Side-chain swaps in a minibinder against elongation factor Ts

The surface covered by this 90-residue minibinder was a largely hydrophobic patch on elongation factor Ts from the Parcubacteria group, formed by a helix, the neighboring strands and a more polar loop along one edge. Nothing here was measured: both the structures and the effects on binding were computed.

Target sequence: MNIEAIKKIRELTSASISEIKKALEASKGDEKTAIDILKKKGSEIIGKKNARSAREGIIDVYIHADGKIGVMVELLCETDFVARNSDFKSLAHDLAMHIAAFAPKDIEELKGQEFLKNSSLSVKDAIGEAIAKFGENIILNRFCYLNLKND

Starting binder: RDYSGHRRFEVRVRLEEPPPFNVRQLDRKLSPFAIRVEGISGRDIVAVVFSKNDPDLTDEVLEFRARIAVSILLDYLGMRIERITARRRR

Computed backbone of the complex, before any changes:
């Protein structure tokens, strides 16, 4: 796999790394043909987005040291490669920790909160940076929050 | 910041070791989360958590959340907590 070709095609298109690799494989390494494939797929991808969005991901947990509060979060992505990536796993854990600290009532409130790991970003912005980094859709899908004091 | 209409919770923390921050440094780190550091004396920290006044949430619930938020944030910053308490401040 030619890494320089991948970087060039990414700069010339909006395609994810995964789609670029597929296009290069289909074109047998011909960059011009790969770009044409990606332009055609771009039109088709809009029509198929719902069927293919975020089918992979992880569930991660945070239990605070005293054992009195626990959070489980579901973070989705498109491919198993991103789901297994250490930075993606860390994001899921950091989101679980954040939820434990700030007890948002739902996903919309959570997205608007200042992110624990980087307070210059909202949670929404942190997810946006991850989408840009991985080149895949990433969805903070759902979470649950338990504490022993039973609010 | 404007915290009018917020309930205020005083959180007192005893660390296992003195913090590696002065009051100003720690306050800057916590203020994005509506937490103001009022003082540090040796191993003791006094902070105030400002919670939006949601009428469905009791003082007991918000007091617990204030304690947990401070606990998690200080732990994340590398500080080990020996004791932590929280109470409503008028």

The binder's second helix lay across the patch, with its Ile72 near the middle and its Tyr76 toward the target's loop. Pro32 and Phe33, on the binder's first helix, also met that loop. Each trial was made on the working design, meaning the best one so far, and compared with it.

Trial 1 swapped alanine 34 to glycine and aspartate 75 to glutamate. Neither the loop alanine nor the helical aspartate had a steady contact with the target. With both swaps in place, the binder was predicted to outbind the starting design, and it became the working design. Glu75 just reached the target's His64 and Ala65, Gly34 made no steady contact, and the binder's Phe64 gained packing on the target's Ile69. Glutamate's longer reach or glycine's flexibility may have helped, but the two could not be separated.

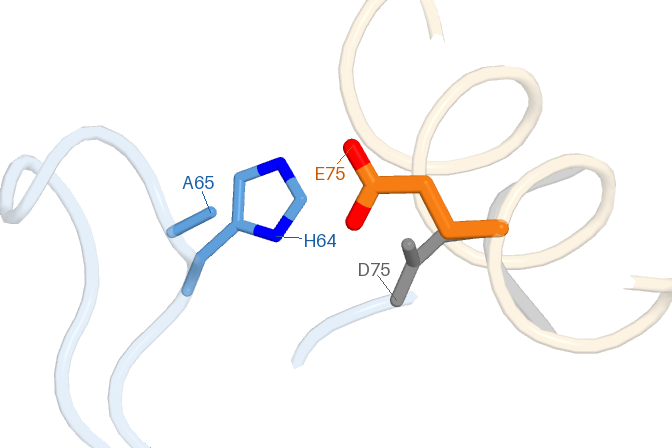
Aspartate 75 to glutamate near the target's His64 and Ala65, with the old side chain gray, the new one orange and target residues blue. The close-ups each come from a single predicted structure, whose polar contacts are dashed; the text counts only contacts that most of the models share.

Trial 2 changed isoleucine 72 to serine and tyrosine 76 to arginine. Ile72 had nestled among the target's Tyr62, His64, Met97, Ala100 and Ala101, while Tyr76 lay against its Met97, Leu116 and Lys117. The computed call on this pair was strongly unfavorable, and the variant could not be placed reliably on the target. Trading two hydrophobic surfaces for a small polar group and a charge probably left the patch poorly covered.

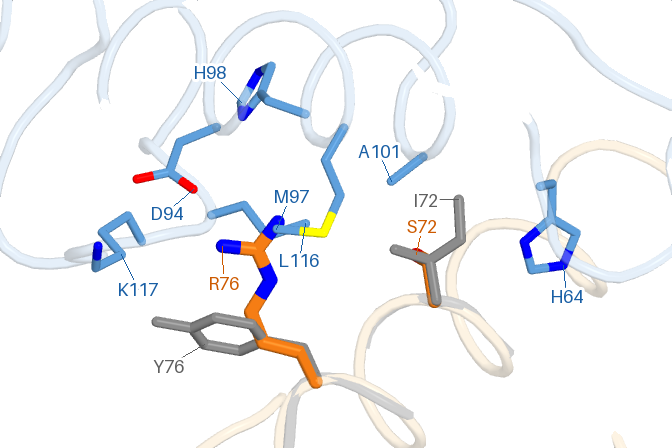
Isoleucine 72 to serine and tyrosine 76 to arginine, superimposed on the complex near the target's His64, Met97, Ala101, Leu116 and Lys117.

Trial 3 swapped serine 71 to aspartate, on the second helix, where the serine had hydrogen-bonded to the target's His64. Binding-wise, the variant was predicted to be essentially unchanged, and it was not kept. Asp71 preserved the bond and also leaned on the histidine, so one polar partner seemed about as good as the other.

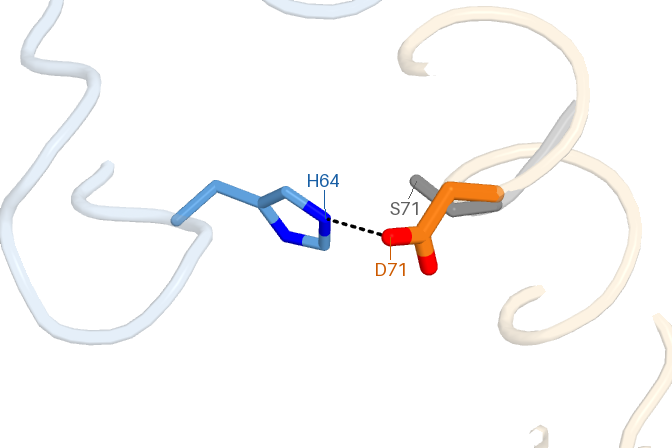
Serine 71 to aspartate beside the target's His64.

Trial 4 combined glutamate 60 to glutamine with alanine 69 to phenylalanine, both on the second helix. Glu60 had only grazed the target's Asp151, and Ala69 its Ala101 and Phe102. In the model, the pair strongly disfavored complex formation, and no dependable binding arrangement emerged. A ring too large for the space at position 69 seemed the likelier cause, although the glutamine was not tested separately.

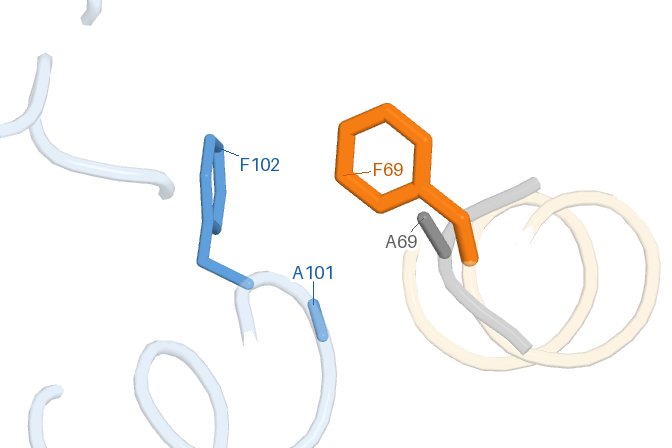
Alanine 69 to phenylalanine beside the target's Ala101 and Phe102.

Trial 5 took arginine 65 to tryptophan and alanine 69 to lysine. Arg65, one helical turn before the small Ala69, had rested on the target's Ala103. With these swaps, the binder was expected to underperform the working design by a wide margin. Trp65 spread over the target's Ile69, Ala103 and Tyr145, and Lys69 met its Phe102, but the binder's Ile72 lost contact with the target's Met97. The added bulk may have kept the center of the helix from settling.

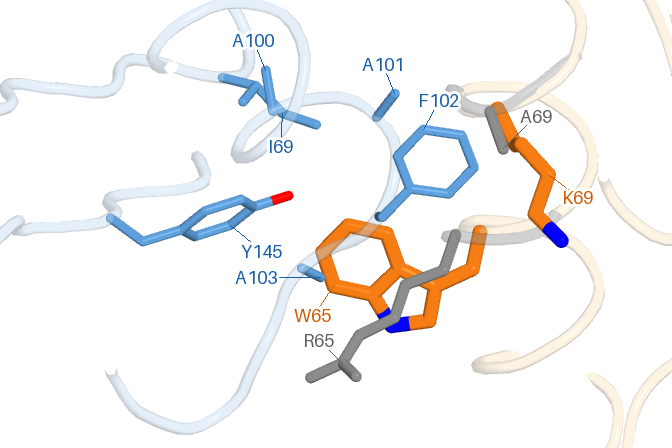
Arginine 65 to tryptophan and alanine 69 to lysine near the target's Ile69, Phe102, Ala103 and Tyr145.

Trial 6 swapped proline 32 to serine and tyrosine 76 to methionine. Pro32 had sat against the target's Ser119, and Tyr76 had spanned its Met97, Leu116 and Lys117. The predicted verdict was heavily unfavorable. Ser32 hydrogen-bonded to Ser119, but Met76 held only Leu116, and the binder's Ile72 again left Met97. A flexible methionine was probably a poor substitute for a broad ring, though losing the rigid proline could also have mattered.

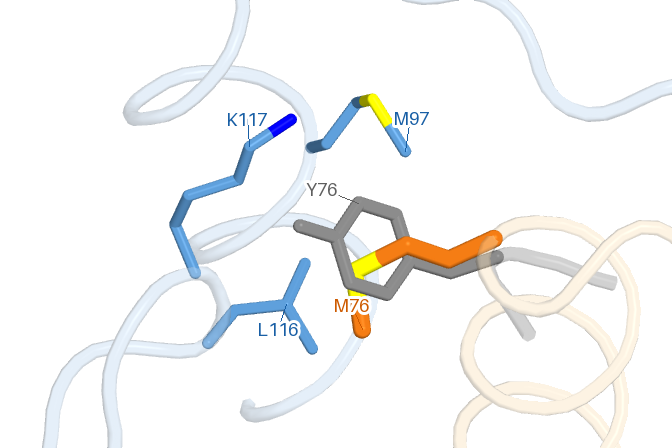
Tyrosine 76 to methionine near the target's Met97, Leu116 and Lys117.

Trial 7 changed only alanine 69 to valine, replacing the methyl group that skimmed the target's Ala101 and Phe102. Predicted binding was impaired. Val69 pressed on both residues, and the binder's Arg1 gained a salt bridge to the target's Glu114, but the binder's Leu73 came off Phe102 and its Tyr76 off Met97. Even this modest enlargement seemed to act as a wedge, and valine's weaker preference for helices may have added to the cost.

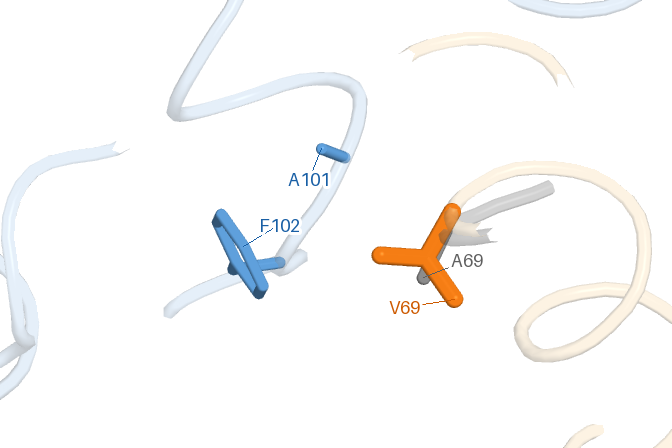
Alanine 69 to valine beside the target's Ala101 and Phe102.

Trial 8 paired phenylalanine 33 to alanine with serine 71 to aspartate. Phe33 had lain against the target's Phe102, Glu114, Phe115, Leu116 and Ser119, and Ser71 was bonded to its His64. The model indicated that the pair favored complex formation, and both swaps entered the working design.

The binder shifted on the target. Ala33 only brushed the target's loop, but the binder's Arg1 now hydrogen-bonded to Ser119, its Pro32 exchanged packing on that serine for a backbone-to-backbone bond, and its Lys52 reached Glu114. The binder's Phe64 left the target's Ile69 and Asn147, while Asp71 held His64. Because Asp71 alone had been neutral, removing the ring was the likely source of the gain. For all its contacts, Phe33 may have held the binder away from a better fit.

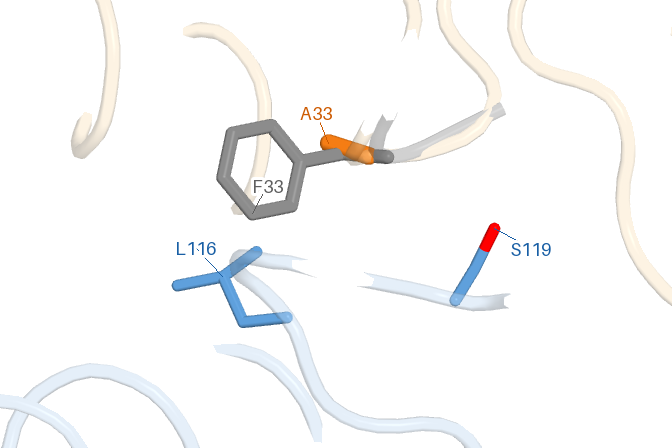
Phenylalanine 33 to alanine, with the two binders superimposed near the target's Leu116 and Ser119.

Trial 9 swapped arginine 65 to glutamate and isoleucine 72 to leucine. Arg65 now lay on the target's Phe102, hydrogen-bonded to its backbone and formed a salt bridge with the target's Glu109, while Ile72 still filled the central site. With this pair, the binder was predicted to fall far short of the working design, and its placement became uncertain. Glu65 would have put a negative charge near Glu109, and leucine's different branching may have compounded the problem.

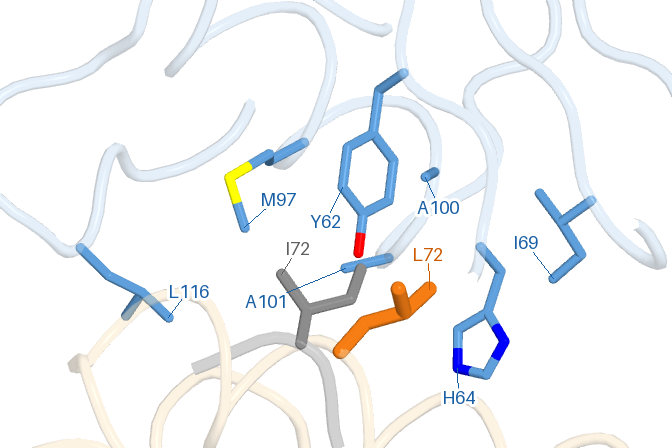
Isoleucine 72 to leucine among the target's Tyr62, His64, Met97, Ala100 and Ala101.

Trial 10 changed isoleucine 72 to glutamine and leucine 73 to isoleucine. Beside the centrally placed Ile72, Leu73 had rested on the target's Leu116. The computed assessment was sharply unfavorable, again without a trustworthy pose. A polar amide would be costly to bury in this site, although the altered shape at position 73 could have shared the blame.

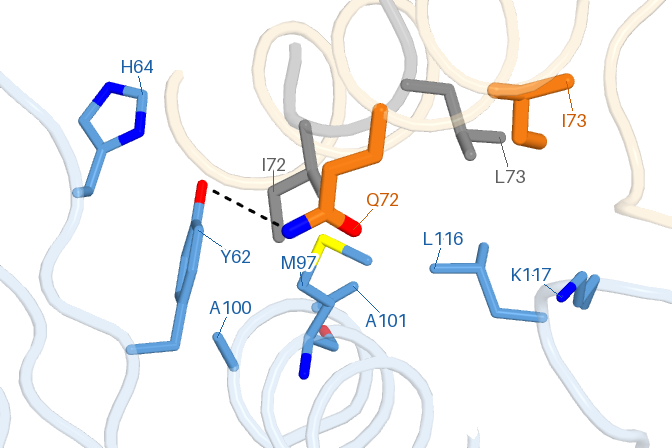
Isoleucine 72 to glutamine and leucine 73 to isoleucine near the target's Tyr62, His64, Met97, Ala101 and Leu116.

Trial 11 took aspartate 71 to glutamate and tyrosine 76 to phenylalanine. Asp71 had touched and bonded to the target's His64, while Tyr76 covered its Met97 and Lys117 and hydrogen-bonded to the latter. In terms of predicted binding, little changed, and the working design stayed. Glu71 kept the bond to His64, though the binder's Glu75 lost its own, and Phe76 still covered Met97 and Lys117. The ring at position 76 appeared to matter more than the hydroxyl, although small gains in packing elsewhere could have masked a loss.

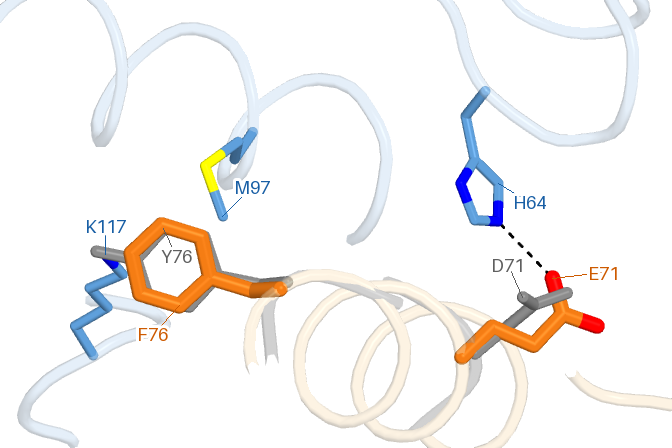
Aspartate 71 to glutamate and tyrosine 76 to phenylalanine near the target's His64, Met97 and Lys117.

Trial 12 combined isoleucine 72 to leucine with glutamate 75 to methionine. Ile72 occupied its usual site, and Glu75 lay against the target's His64 and hydrogen-bonded to it. Complex formation was predicted to be strongly disfavored. Leu72 kept most of isoleucine's partners but missed the target's Ala100, Met75 hardly reached His64, and the binder's Arg67 came close to the like-charged Lys149 of the target. Since Glu75 had just lost its bond without evident cost, the shape at position 72 was a plausible culprit, though it was never isolated.

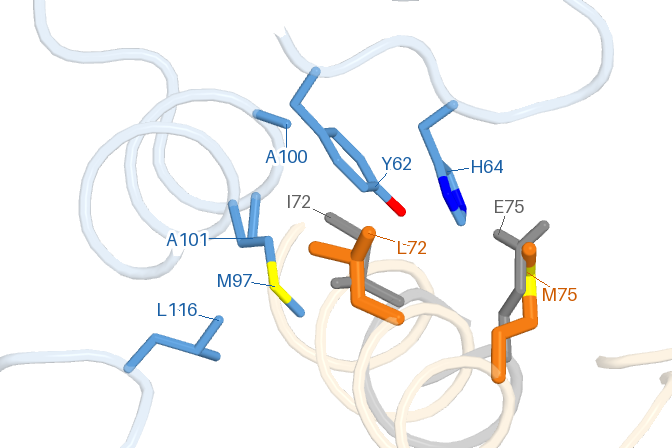
Isoleucine 72 to leucine and glutamate 75 to methionine near the target's Tyr62, His64, Met97, Ala100 and Ala101.

Trial 13 swapped arginine 65 to tryptophan and alanine 69 to methionine. Arg65 had engaged the target's Phe102 and Glu109, and Ala69 lightly touched its Ala101 and Leu116. Carrying both, the binder was expected to bind less well than the working design. Both new side chains lay on Phe102, and Met69 also met Leu116, but the arginine's salt bridge and hydrogen bond were gone. The extra hydrophobic contact apparently did not make up for that loss, for crowding at position 69, or for both.

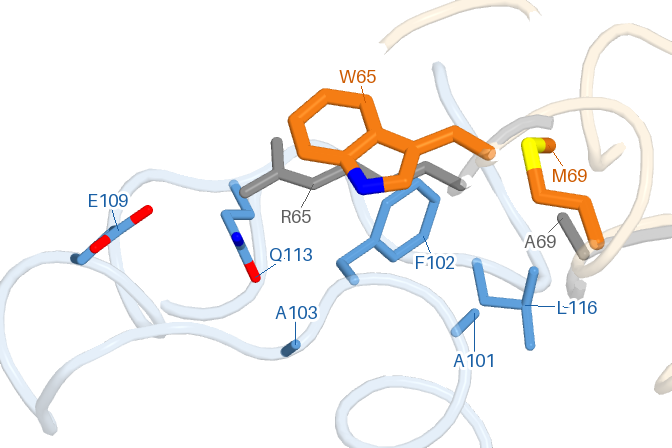
Arginine 65 to tryptophan and alanine 69 to methionine near the target's Phe102, Glu109 and Leu116.

Trial 14 changed alanine 47 to leucine, at a spot on the binder's third strand with no steady target contact. The computed call was neutral, and the swap was dropped. Leu47 did not engage the target either, which probably explained the result.

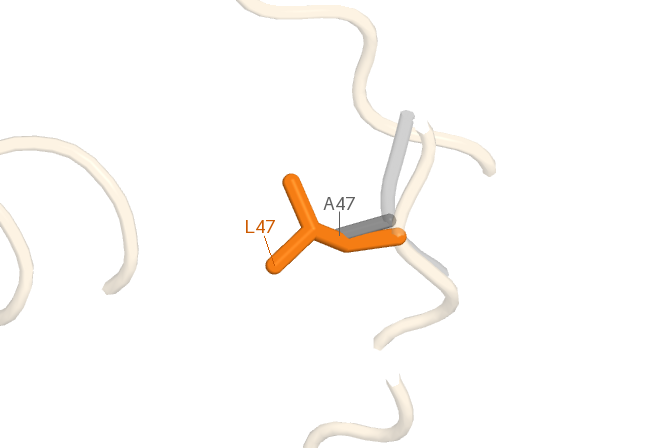
Alanine 47 to leucine, with no target residue close enough to be drawn.

Trial 15 paired arginine 1 to asparagine with aspartate 71 to asparagine. Arg1 had hydrogen-bonded to the target's Ser119 and rested on its Ser120, while Asp71 held its His64. Modelled binding was weaker. Asn1 had no lasting contact, and although Asn71 preserved the aspartate's contacts, the binder's Ile72 lost its packing on His64 and its Glu75 lost the hydrogen bond there. Position 71 had worked with both uncharged and acidic side chains, which pointed toward the missing arginine without clearing Asn71.

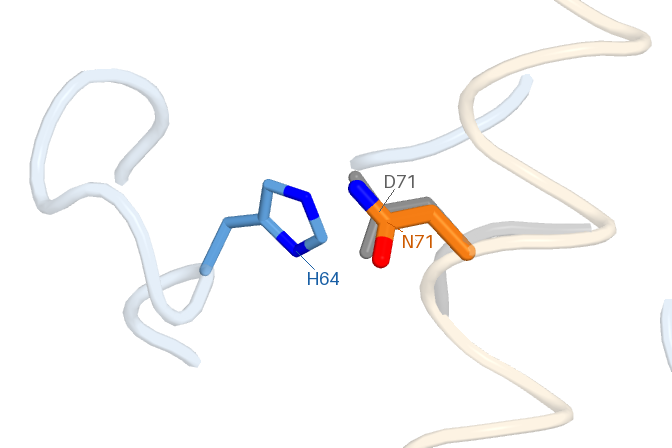
Aspartate 71 to asparagine beside the target's His64.

Trial 16 swapped leucine 77 to methionine, at a second-helix position that made no consistent contact with the target. This was predicted to leave complex formation about as it was, and it was not adopted. Met77 also stayed clear of the target. The bond from the binder's Glu75 to the target's His64 disappeared, again suggesting that it contributed little.

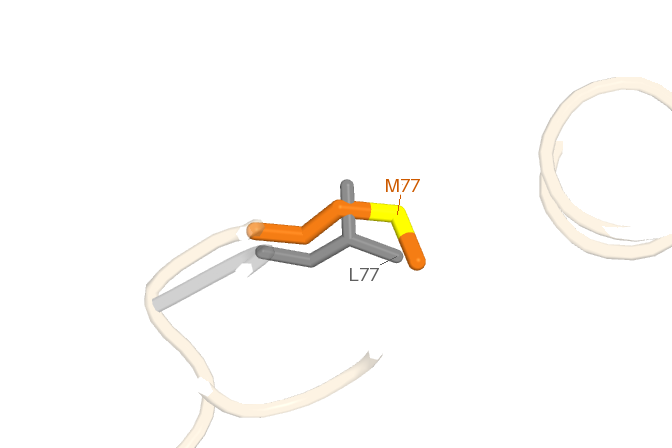
Leucine 77 to methionine, with no target residue near enough to be shown.

Trial 17 changed serine 51 to leucine on the third strand, where the serine had no steady target contact. With leucine in place, the binder was predicted to outbind the working design, and the swap was carried forward. Leu51 settled against the target's Phe102, and the binder's His6 gained packing and a hydrogen bond with the target's Glu114. The leucine probably covered hydrophobic surface that serine could not reach, without disturbing the second helix.

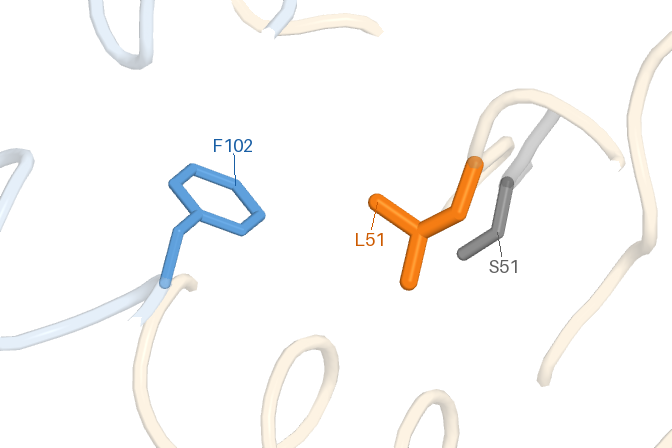
Serine 51 to leucine beside the target's Phe102.

Trial 18 swapped lysine 52 to isoleucine and isoleucine 68 to tyrosine. Lys52 had leaned on the target's Glu114, and Ile68 on its Ile69 and Ala101. The predicted effect was neutral, so neither swap was kept. Ile52 scarcely touched Glu114, while Tyr68 lay against the target's His64 and Ile69 and hydrogen-bonded to its Asp66. The binder's Asp71 also came near that like-charged aspartate, so gains and losses may have cancelled.

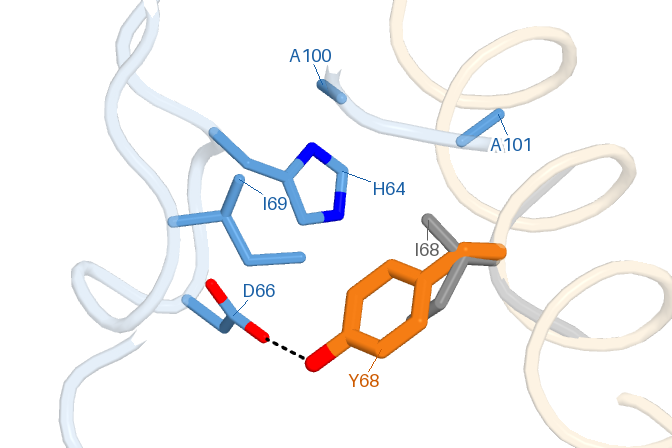
Isoleucine 68 to tyrosine near the target's His64, Asp66, Ile69 and Ala101.

The best design overall came from trial 17 and carried Ala33, Gly34, Leu51, Asp71 and Glu75. It was predicted to bind far better than the starting binder, with a confidently modelled interface.

Final binder: RDYSGHRRFEVRVRLEEPPPFNVRQLDRKLSPAGIRVEGISGRDIVAVVFLKNDPDLTDEVLEFRARIAVDILLEYLGMRIERITARRRR

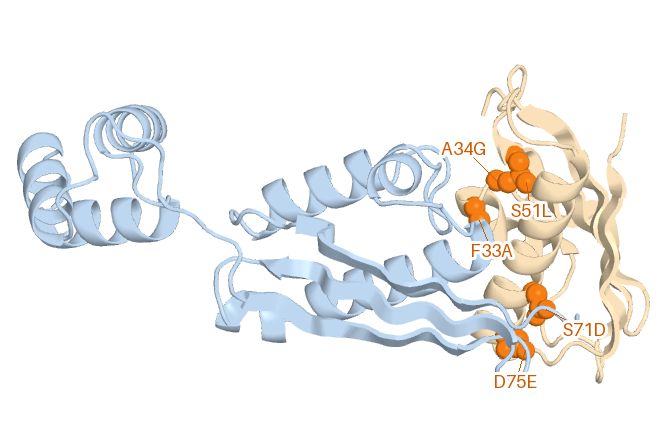
The whole final complex, with the target pale blue, the binder pale orange and the side chains that differ from the start as orange spheres.

Taken together, the predictions favored a close hydrophobic fit along the binder's second helix: isoleucine at 72 among the target's Tyr62, His64, Met97, Ala100 and Ala101, an aromatic ring at 76 over its Met97 and Lys117, and Ile68 and Leu73 alongside. Every variant that replaced Ile72 fared much worse, although each carried a second swap. The target's Phe102 was best covered by leucine at binder position 51, with a small alanine left at 69.

Around that center, the predictions favored arginine at 65 for the target's Glu109 and Phe102 backbone, a hydrogen-bonding side chain at 71 for its His64, and Arg1 and His6 along its Glu114 to Ser120 loop, with alanine at 33 apparently allowing a better fit there. The things to avoid were extra bulk at 69, a ring at 33, polar or reshaped side chains at 72, and loss of the ring at 76 or the arginine at 65.